Changes to a minibinder against pyridoxamine 5'-phosphate oxidase

The target is pyridoxamine 5'-phosphate oxidase from unclassified Acidobacteriota.

Target sequence: MIKQLSQEQSRELLRKCRIGRLGCIAGDEPYVVPVSYIFDGECAYMHSLPGHKIYAMRAHPRACLQVDEIEDDLRWKSVLAFGHYEEITNQDERARALAFLLSRFPQLTPVESFIVEDAGAPAPIVFRIRISRLTGICEGD

Starting binder: SREATLRRLAEKASKGNYNAIAILKYSLEEAYKEDPLQSLINVFRDEELRKGFAEKAKGTKYGEEVKEALKKIEEKIKEQ

In silico complex, binder last:
């Protein structure tokens, strides 16, 4: 039977997960990519090289983060977090966000690879989705 | 790996890279809240990296916080 998750249950799943699917508006079409993130209770923090999703969210800052926990066909949870793109440009705040991301991804290498400043490497974009609405559904016993 | 990234950050910080200093400062503070502490202990067993980072951090607003955080790391190294 499919049920709705409470706001607290939805927030807990969002806090637990580290990988999701970020949806944004790219012109007149949806654009969805996998992302690594850390949720602090209000915002989901991420990083990226400059690219299509960044340009899309700069032009139209509405975004949606989807996360899930799937055990099998009959036991799963899914959450949609709707919000607004905010680029983090303050140098101190960027460093704190990168440290948070680095602390939570012991095996994920993309964050590690481009946090480290190399000759000729572009600086990463650090951003957050300020979440205004959560919806969650699940199936299982 | 996280340890390799932290080691590369420590190398940059020991040479004065401000962003690396800032990231490592916050990473040291996070280590006692989460489980990356052993990676930082492993990186800072290298005395040259530890001293270089501490010296370059003195020229930044993070200098005292880095000094205190590294004292805690040194204590953890002794315990091992």
């Amino acid at each position: 039977m499919i049920k709705q998750l409470s706001q607290e249950q939805s927030r807990e799943l969002l806090r637990k997960c580290r990988i999701g699917r970020l949806g944004c508006i790219a012109g007149d079409e949806p654009y969805v990519v996998p992302v690594s993130y850390i949720f602090d209770g209000e915002c989901a923090y991420m990083h990226s090289l400059p690219g299509h999703k960044i340009y899309a969210m700069r032009a139209h800052p509405r975004a949606c983060l989807q996360v899930d926990e799937i055990e099998d066909d009959l036991r799963w949870k899914s959450v949609l977090a709707f919000g607004h793109y905010e680029e983090i440009t303050n140098q101190d705040e960027r460093a704190r966000a990168l440290a948070f991301l680095l602390s939570r991804f012991p095996q994920l290498t993309p964050v590690e690879s481009f946090i480290v400043e190399d000759a000729g490497a572009p600086a990463p974009i650090v951003f957050r989705i300020r979440i205004s609405r959560l919806t969650g559904i699940c199936e299982g016993d | 790996s996280r340890e390799a990234t932290l080691r590369r950050l420590a190398e940059k910080a020991s040479k004065g890279n401000y962003n690396a200093i800032a990231i490592l400062k916050y990473s040291l503070e996070e280590a006692y809240k989460e489980d990356p502490l052993q990676s930082l202990i492993n990186v800072f067993r290298d005395e040259e990296l530890r001293k270089g980072f501490a010296e370059k951090a003195k020229g930044t607003k993070y200098g005292e916080e880095v000094k205190e955080a590294l004292k805690k790391i040194e204590e953890k190294i002794k315990e091992q």

All structures and binding effects here are computed estimates that await experimental confirmation.

1. Does T5I/Y18K impair binding to the target? No, predicted binding is left about intact. In the binder's first helix, T5 only grazes target L102, while the more hydrophobic I5 rests against it. In the second helix, Y18 lies against target Q91, but K18 finds no lasting partner. The effects may cancel, or both may be small. The starting binder remains the parent sequence, the best design so far and the basis for the next candidate.

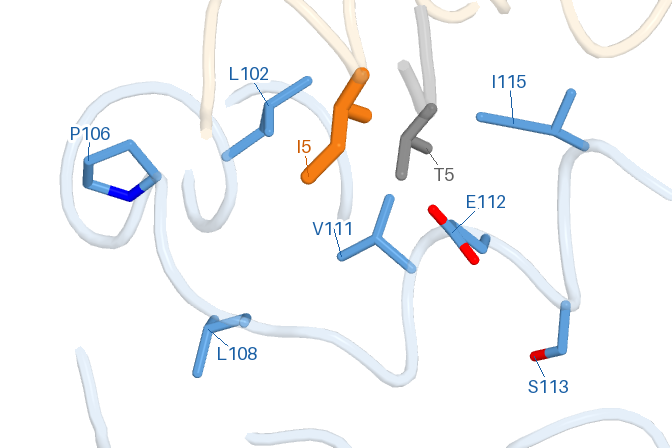
T5I is shown with the old side chain in gray, the new one in orange and target residues, including L102, V111 and E112, in blue. The close-ups each come from a single predicted structure, whose polar contacts are dashed; the text counts only contacts that most of the models share.

2. Can I order I23S/Y26L without worrying about losing binding? No, binding is predicted to drop sharply, and the changes are discarded. In the binder's second helix, I23 covers target A95 and L98, while Y26 lies along target D92, A95 and R96 and hydrogen-bonds to D92. The candidate cannot be placed reliably on the target. Both side chains shrink, so lost packing is a plausible cause.

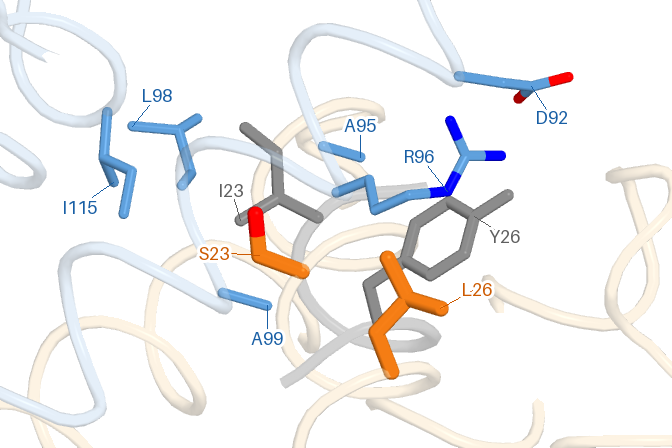
I23S/Y26L is shown near target D92, A95, R96 and L98.

3. Is R8Q/Y26L a gain or a loss for binding? Seemingly a large loss in the prediction, so the parent sequence stays. R8, in the binder's first helix, touches target V116 and forms a salt bridge with target D118. Glutamine lacks the charge for that bridge, and L26 lacks tyrosine's ring and hydroxyl. No dependable bound arrangement emerges, and either change could be responsible.

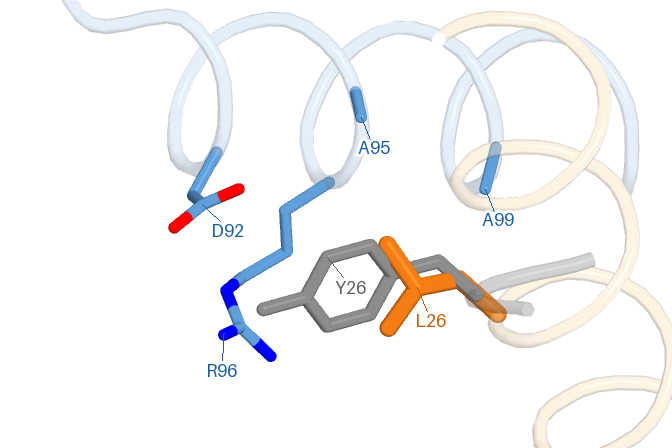
Y26L is shown beside target D92, A95, R96 and A99.

4. Is K12R/Y62D a help, a hindrance or neither? A predicted hindrance, and it is not kept. K12, in the binder's first helix, rests on target V116 and hydrogen-bonds to the backbone of target E117, whereas R12 merely brushes V116. In the fifth helix, D62 loses the hydrogen bond from Y62 to target D92, and a short acid is probably a poor partner for another acid. Binder T5 gains a hydrogen bond to target E112, but binder I23 loses its contact with target L98.

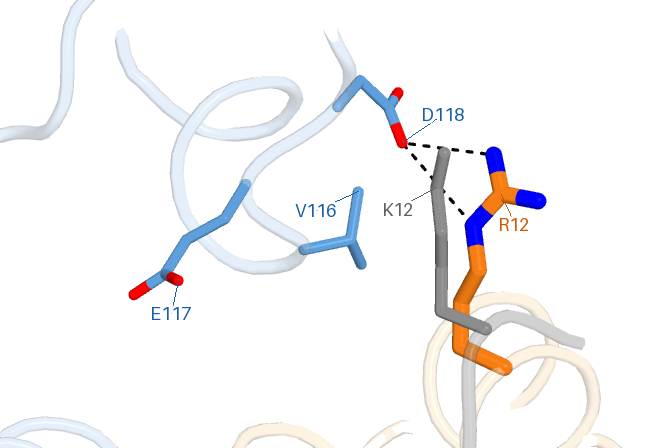
K12R is shown with target V116, E117 and D118.

5. How would you characterise the outcome of K12Y/Y18P/N19R? Computed binding is essentially unchanged, and the parent sequence stands. Binder Y12 trades the backbone bond at target E117 for a hydrogen bond to target E112, and lies against E112, I115 and V116. Binder P18 and R19 give up the contacts with target Q91, but R19 reaches target I115 and forms a salt bridge with E117. The new contacts may simply offset the lost ones.

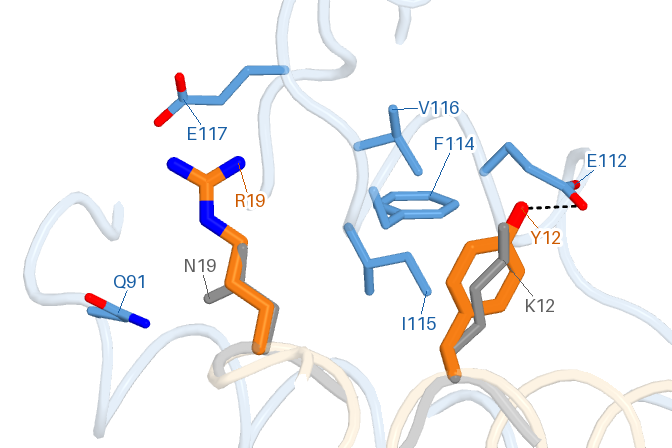
K12Y/N19R is shown near target Q91, E112, I115 and E117, with the old binder laid onto the new pose.

6. Could R8S/L9Y/K12Q cost the binder some of its grip? Yes, the modelled grip loosens, and these first-helix changes are dropped. Binder Y9 touches target L102 and V116 as well as I115, the partner of L9. However, S8 loses the salt bridge to target D118, and Q12 keeps target V116 without the backbone bond to E117. The wider packing apparently fails to repay the lost polar contacts.

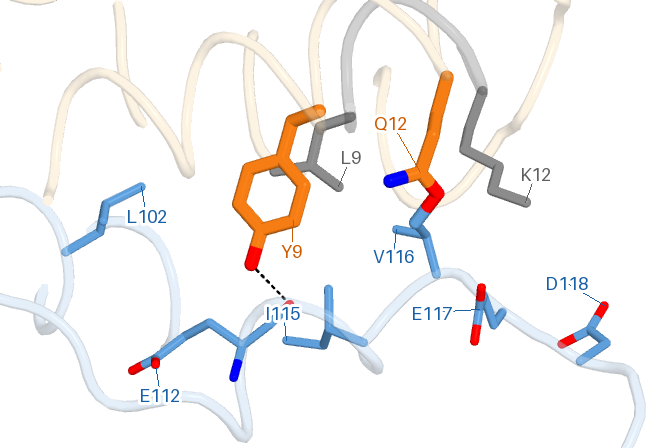
L9Y/K12Q is shown beside target L102, I115, V116 and E117.

7. Does R2Y/T5N impair binding? No, binding is expected to hold about steady, and the parent sequence is retained. Early in the binder's first helix, R2 touches target P106, while Y2 spreads over target L102, S103 and P106. N5 engages more than T5 did, meeting target L102 and V111 and hydrogen-bonding to the P106 backbone. The binder shifts, however, and its E34 loses a salt bridge to target R104, which may help cancel the gains.

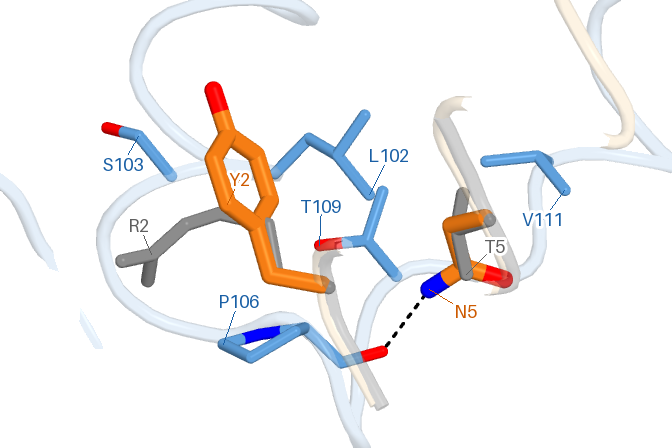
R2Y/T5N is shown near target L102, S103, P106 and V111, with the old binder laid onto the new pose.

8. Can I order T5S/A22E/K61M and expect binding to hold? No, a steep drop is predicted, so it is set aside. Binder T5 and A22 touch the target only lightly, A22 at target A95, while K61 reaches from a binder loop to form a salt bridge with target D92. The candidate has no trustworthy placement. Methionine cannot make that bridge, and glutamate may be too large for the space at position 22.

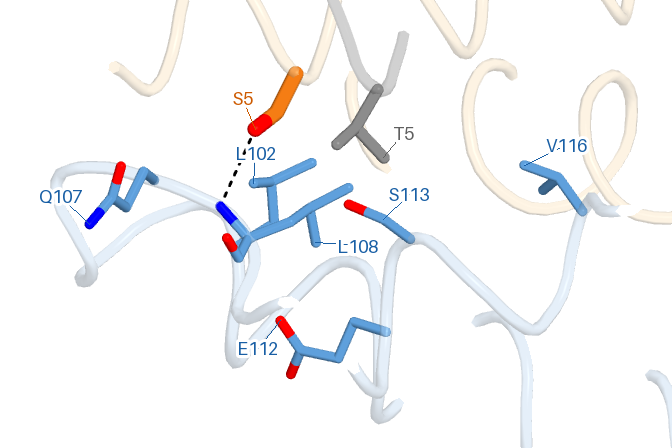
T5S is shown with target L102, E112 and V116.

9. Would you call S1K/Y26I/E34L a gain or a loss? A predicted loss, which leaves the parent sequence in place. Binder S1 has no stable contact to lose, but Y26I removes the ring and hydrogen bond at target D92, and E34L, in the third helix, removes the charge that pairs with target R104. The new contacts are uncertain. Since that bridge disappears harmlessly in candidates 5 and 7, Y26I is the likelier cause.

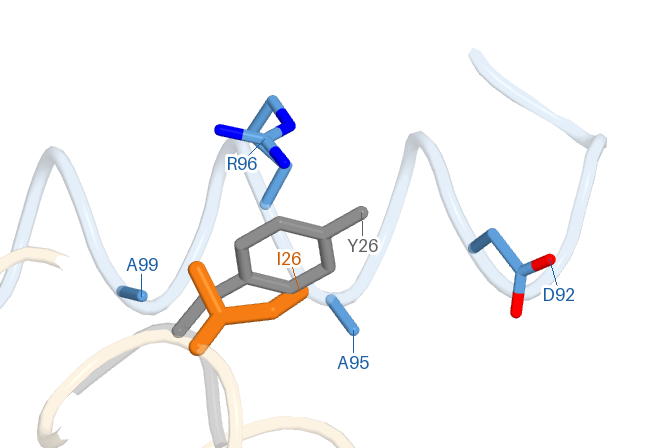
Y26I is shown beside target D92, A95, R96 and A99.

10. What is your verdict on A22P/Y62R: help, hindrance or neither? A severe hindrance to predicted binding, and it is rejected. No convincing complex emerges, so the reasons are inferred. Proline may distort the binder's second helix where it passes target A95. Arginine could in principle pair with target D92, but it may not reproduce the geometry of the Y62 hydrogen bond.

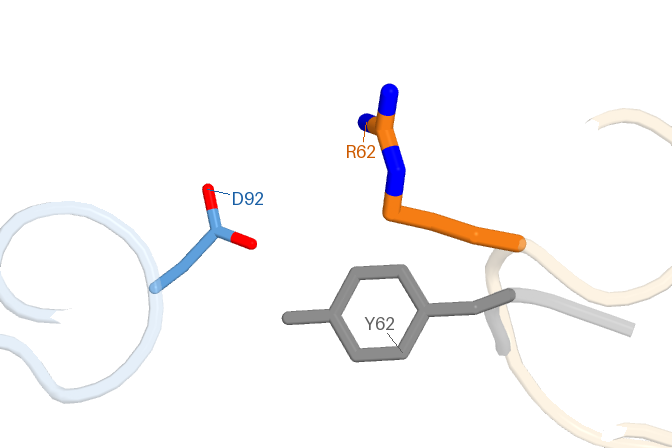
Y62R is shown near target D92, with the candidate laid onto the earlier design's pose.

11. How would you describe binding after R2V/A22E/E30G? Greatly impaired in the prediction, so nothing carries forward. In the parent sequence, R2 rests on target P106, and E30, in the second helix, on target F100 and S103. The candidate's position is unresolved. Valine has less reach than arginine, and glycine removes a side chain while tending to destabilise helices. A22E again accompanies a large loss, though not on its own.

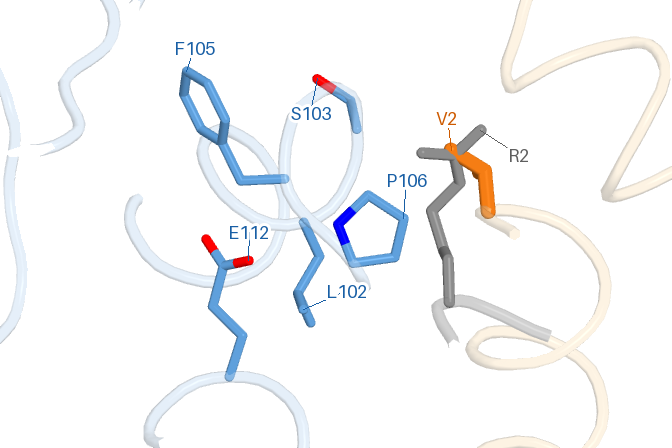
R2V is shown with target L102, S103, F105 and P106.

12. Could Y26I/S27A weaken the binder's grip? Yes, the computed grip loosens greatly, and the parent sequence stays. Binder S27 only skims target A99 and L102, whereas its neighbour Y26 lies firmly along the target helix. Without a reliable model of the complex, the simplest inference is that branched isoleucine cannot replace a broad aromatic ring, although S27A may contribute.

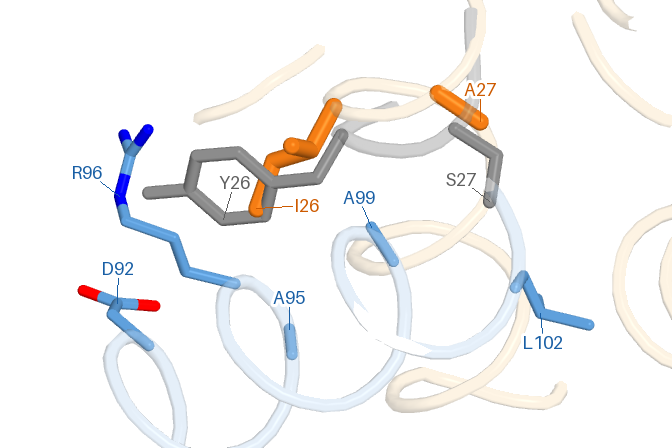
Y26I/S27A is shown near target D92, R96, A99 and L102.

13. Does L6W/N19Y/A22W impair binding? Yes, predicted binding is badly impaired, and the candidate is dropped. Binder L6 and A22 make glancing contact with target L102 and A95 respectively, and binder N19 hydrogen-bonds to target Q91. The three rings that replace them cannot be located with confidence. They may crowd the interface or the binder's own core, since light contact need not mean spare room.

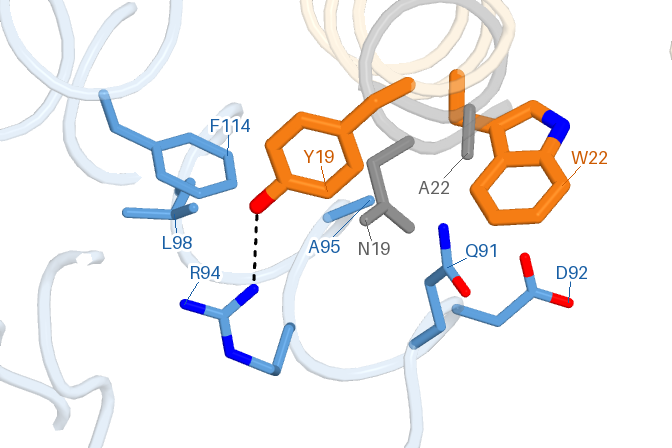
N19Y/A22W is shown beside target Q91, A95, L98 and F114.

14. Can I order Y26L/S27L without risking binding? No, binding is expected to fall steeply, and neither change is kept. The binder loses its ring against target D92, A95 and R96 and adds bulk where S27 skims target A99 and L102. Its docking is uncertain. Y26L has now fared poorly with three different companions, which points towards the missing tyrosine.

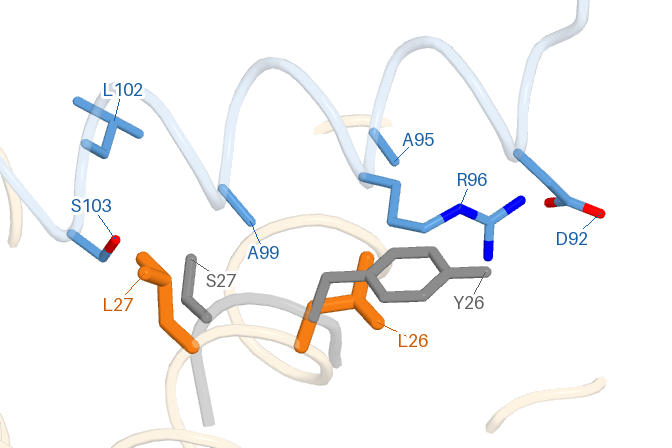
Y26L/S27L is shown with target D92, A95, R96, A99 and L102.

15. Is R2W/Y26W/K33Q a gain or a loss, in your view? Seemingly a gain in predicted binding, and it becomes the parent sequence. Where binder R2 touches target P106, W2 lies across target R104, F105 and P106, with hydrogen bonds to the backbone at L102 and P106. W26 keeps a ring against target R96 but gives up the hydrogen bond to target D92, which binder Y18 now makes. Q33, in a binder loop, just brushes target S103, where K33 has no lasting contact. Binder E30 gains a salt bridge to target R96 as E34 loses its own to R104. The broad tryptophan faces plausibly help, but no change is tested alone.

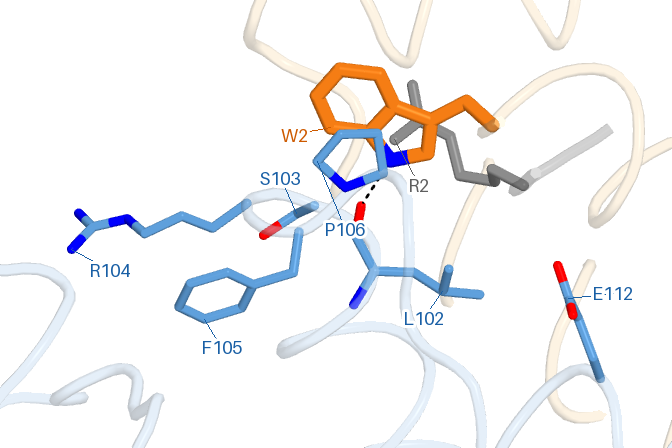
R2W is shown near target L102, S103, R104, F105 and P106.

16. Does K25Y/D35E help binding, hinder it or do neither? It is predicted to help, and both changes join the parent sequence. Neither position, in the binder's second and third helices respectively, holds a target contact before or after. Elsewhere, binder W26 gains packing against target A95, while binder P36 and K61 lose theirs against target S103 and D92. The contacts do not explain the gain.

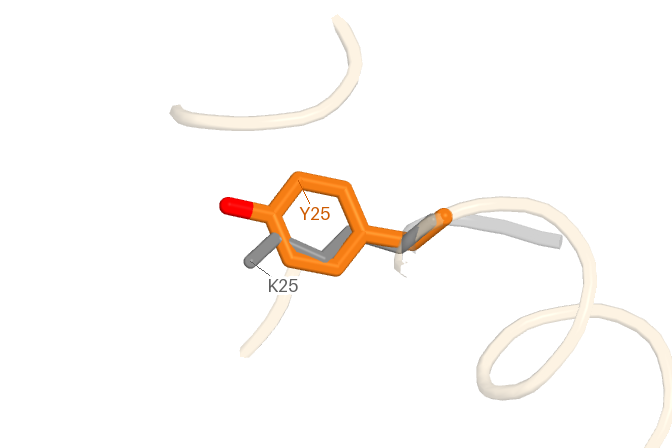
K25Y is shown with no target residue close enough to be drawn.

17. How would you characterise the outcome of R8E/E30L? Modelled binding is heavily impaired, so the parent sequence stands. Binder R8 now forms its salt bridge with target E112, while binder E30 only grazes target R96 and F100. The candidate finds no clear placement. Reversing the charge at position 8 probably turns attraction into repulsion, though E30L may share the blame.

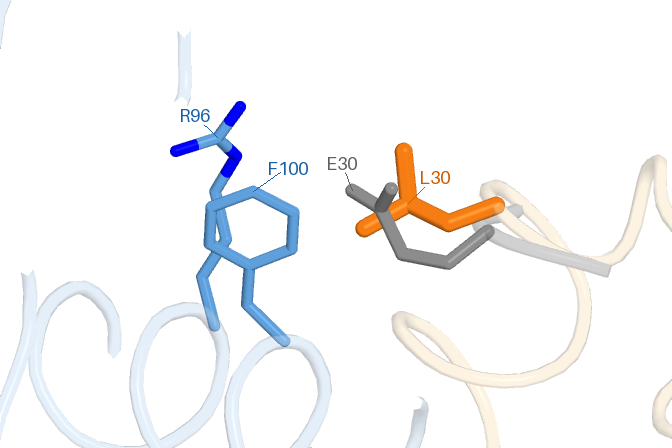
E30L is shown near target R96 and F100, with the candidate laid onto the earlier design's pose.

18. Could Y18L/N19L/A20I cost the binder some grip? Yes, the predicted grip is far looser, and the changes are discarded. Binder Y18 rests on target Q91 and D92 and hydrogen-bonds to D92, while N19 bonds to target Q91 and the F114 backbone. Leucine side chains can make none of these bonds, and isoleucine may crowd the spot where binder A20 brushes target I115. With no reliable complex, both explanations remain inferences.

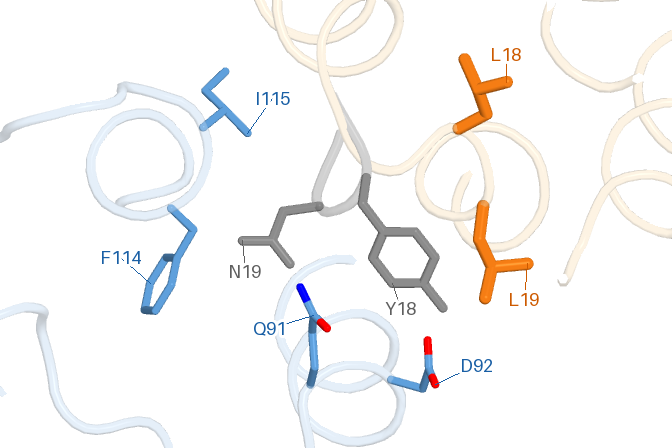
Y18L/N19L is shown near target Q91, D92, F114 and I115, with the candidate laid onto the earlier design's pose.

The best design overall is candidate 16, which carries R2W/K25Y/Y26W/K33Q/D35E. Its predicted binding is far better than that of the starting binder, and its interface is modelled with confidence.

Final sequence: SWEATLRRLAEKASKGNYNAIAILYWSLEEAYQEEPLQSLINVFRDEELRKGFAEKAKGTKYGEEVKEALKKIEEKIKEQ

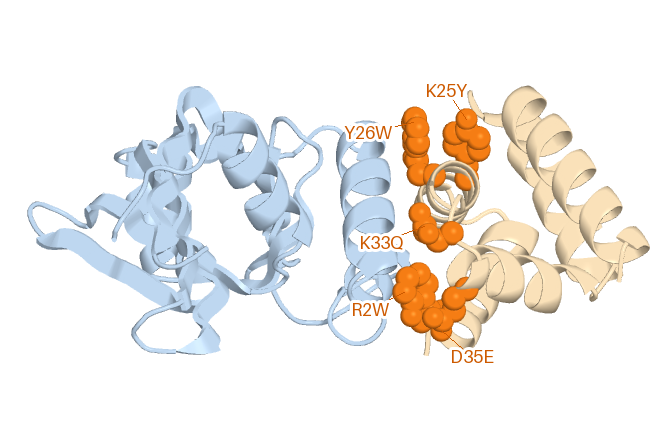
The final complex is shown with the target in pale blue, the binder in pale orange and the side chains that differ from the start as orange spheres.

The predictions favour large aromatic side chains at two binder positions: W2 against target S103, R104 and P106, and W26 against target A95 and R96. Between them, binder I23 covers target A95 and L98, T5 meets target L102, and L9 and K12 lie against target I115.

They also favour polar partners around this packing. Positive charges at binder R8 and K61 pair with target E112 and D92 respectively. Binder Y18 and Y62 hydrogen-bond to D92, N19 to target Q91 and the F114 backbone, and N17 to the backbone of target I115. Binder positions 5, 12, 18 and 19 accept some replacements in the starting sequence, where new contacts appear alongside the losses.

Because every candidate combines changes, the warnings are inferences. The predictions argue against leucine or isoleucine at binder position 26, bulky residues or proline at 22, a small polar residue at 23, and an aliphatic run at 18 to 20. They also disfavour giving up the positive charge at 8 or 61, the glutamate at 30 or the tyrosine at 62.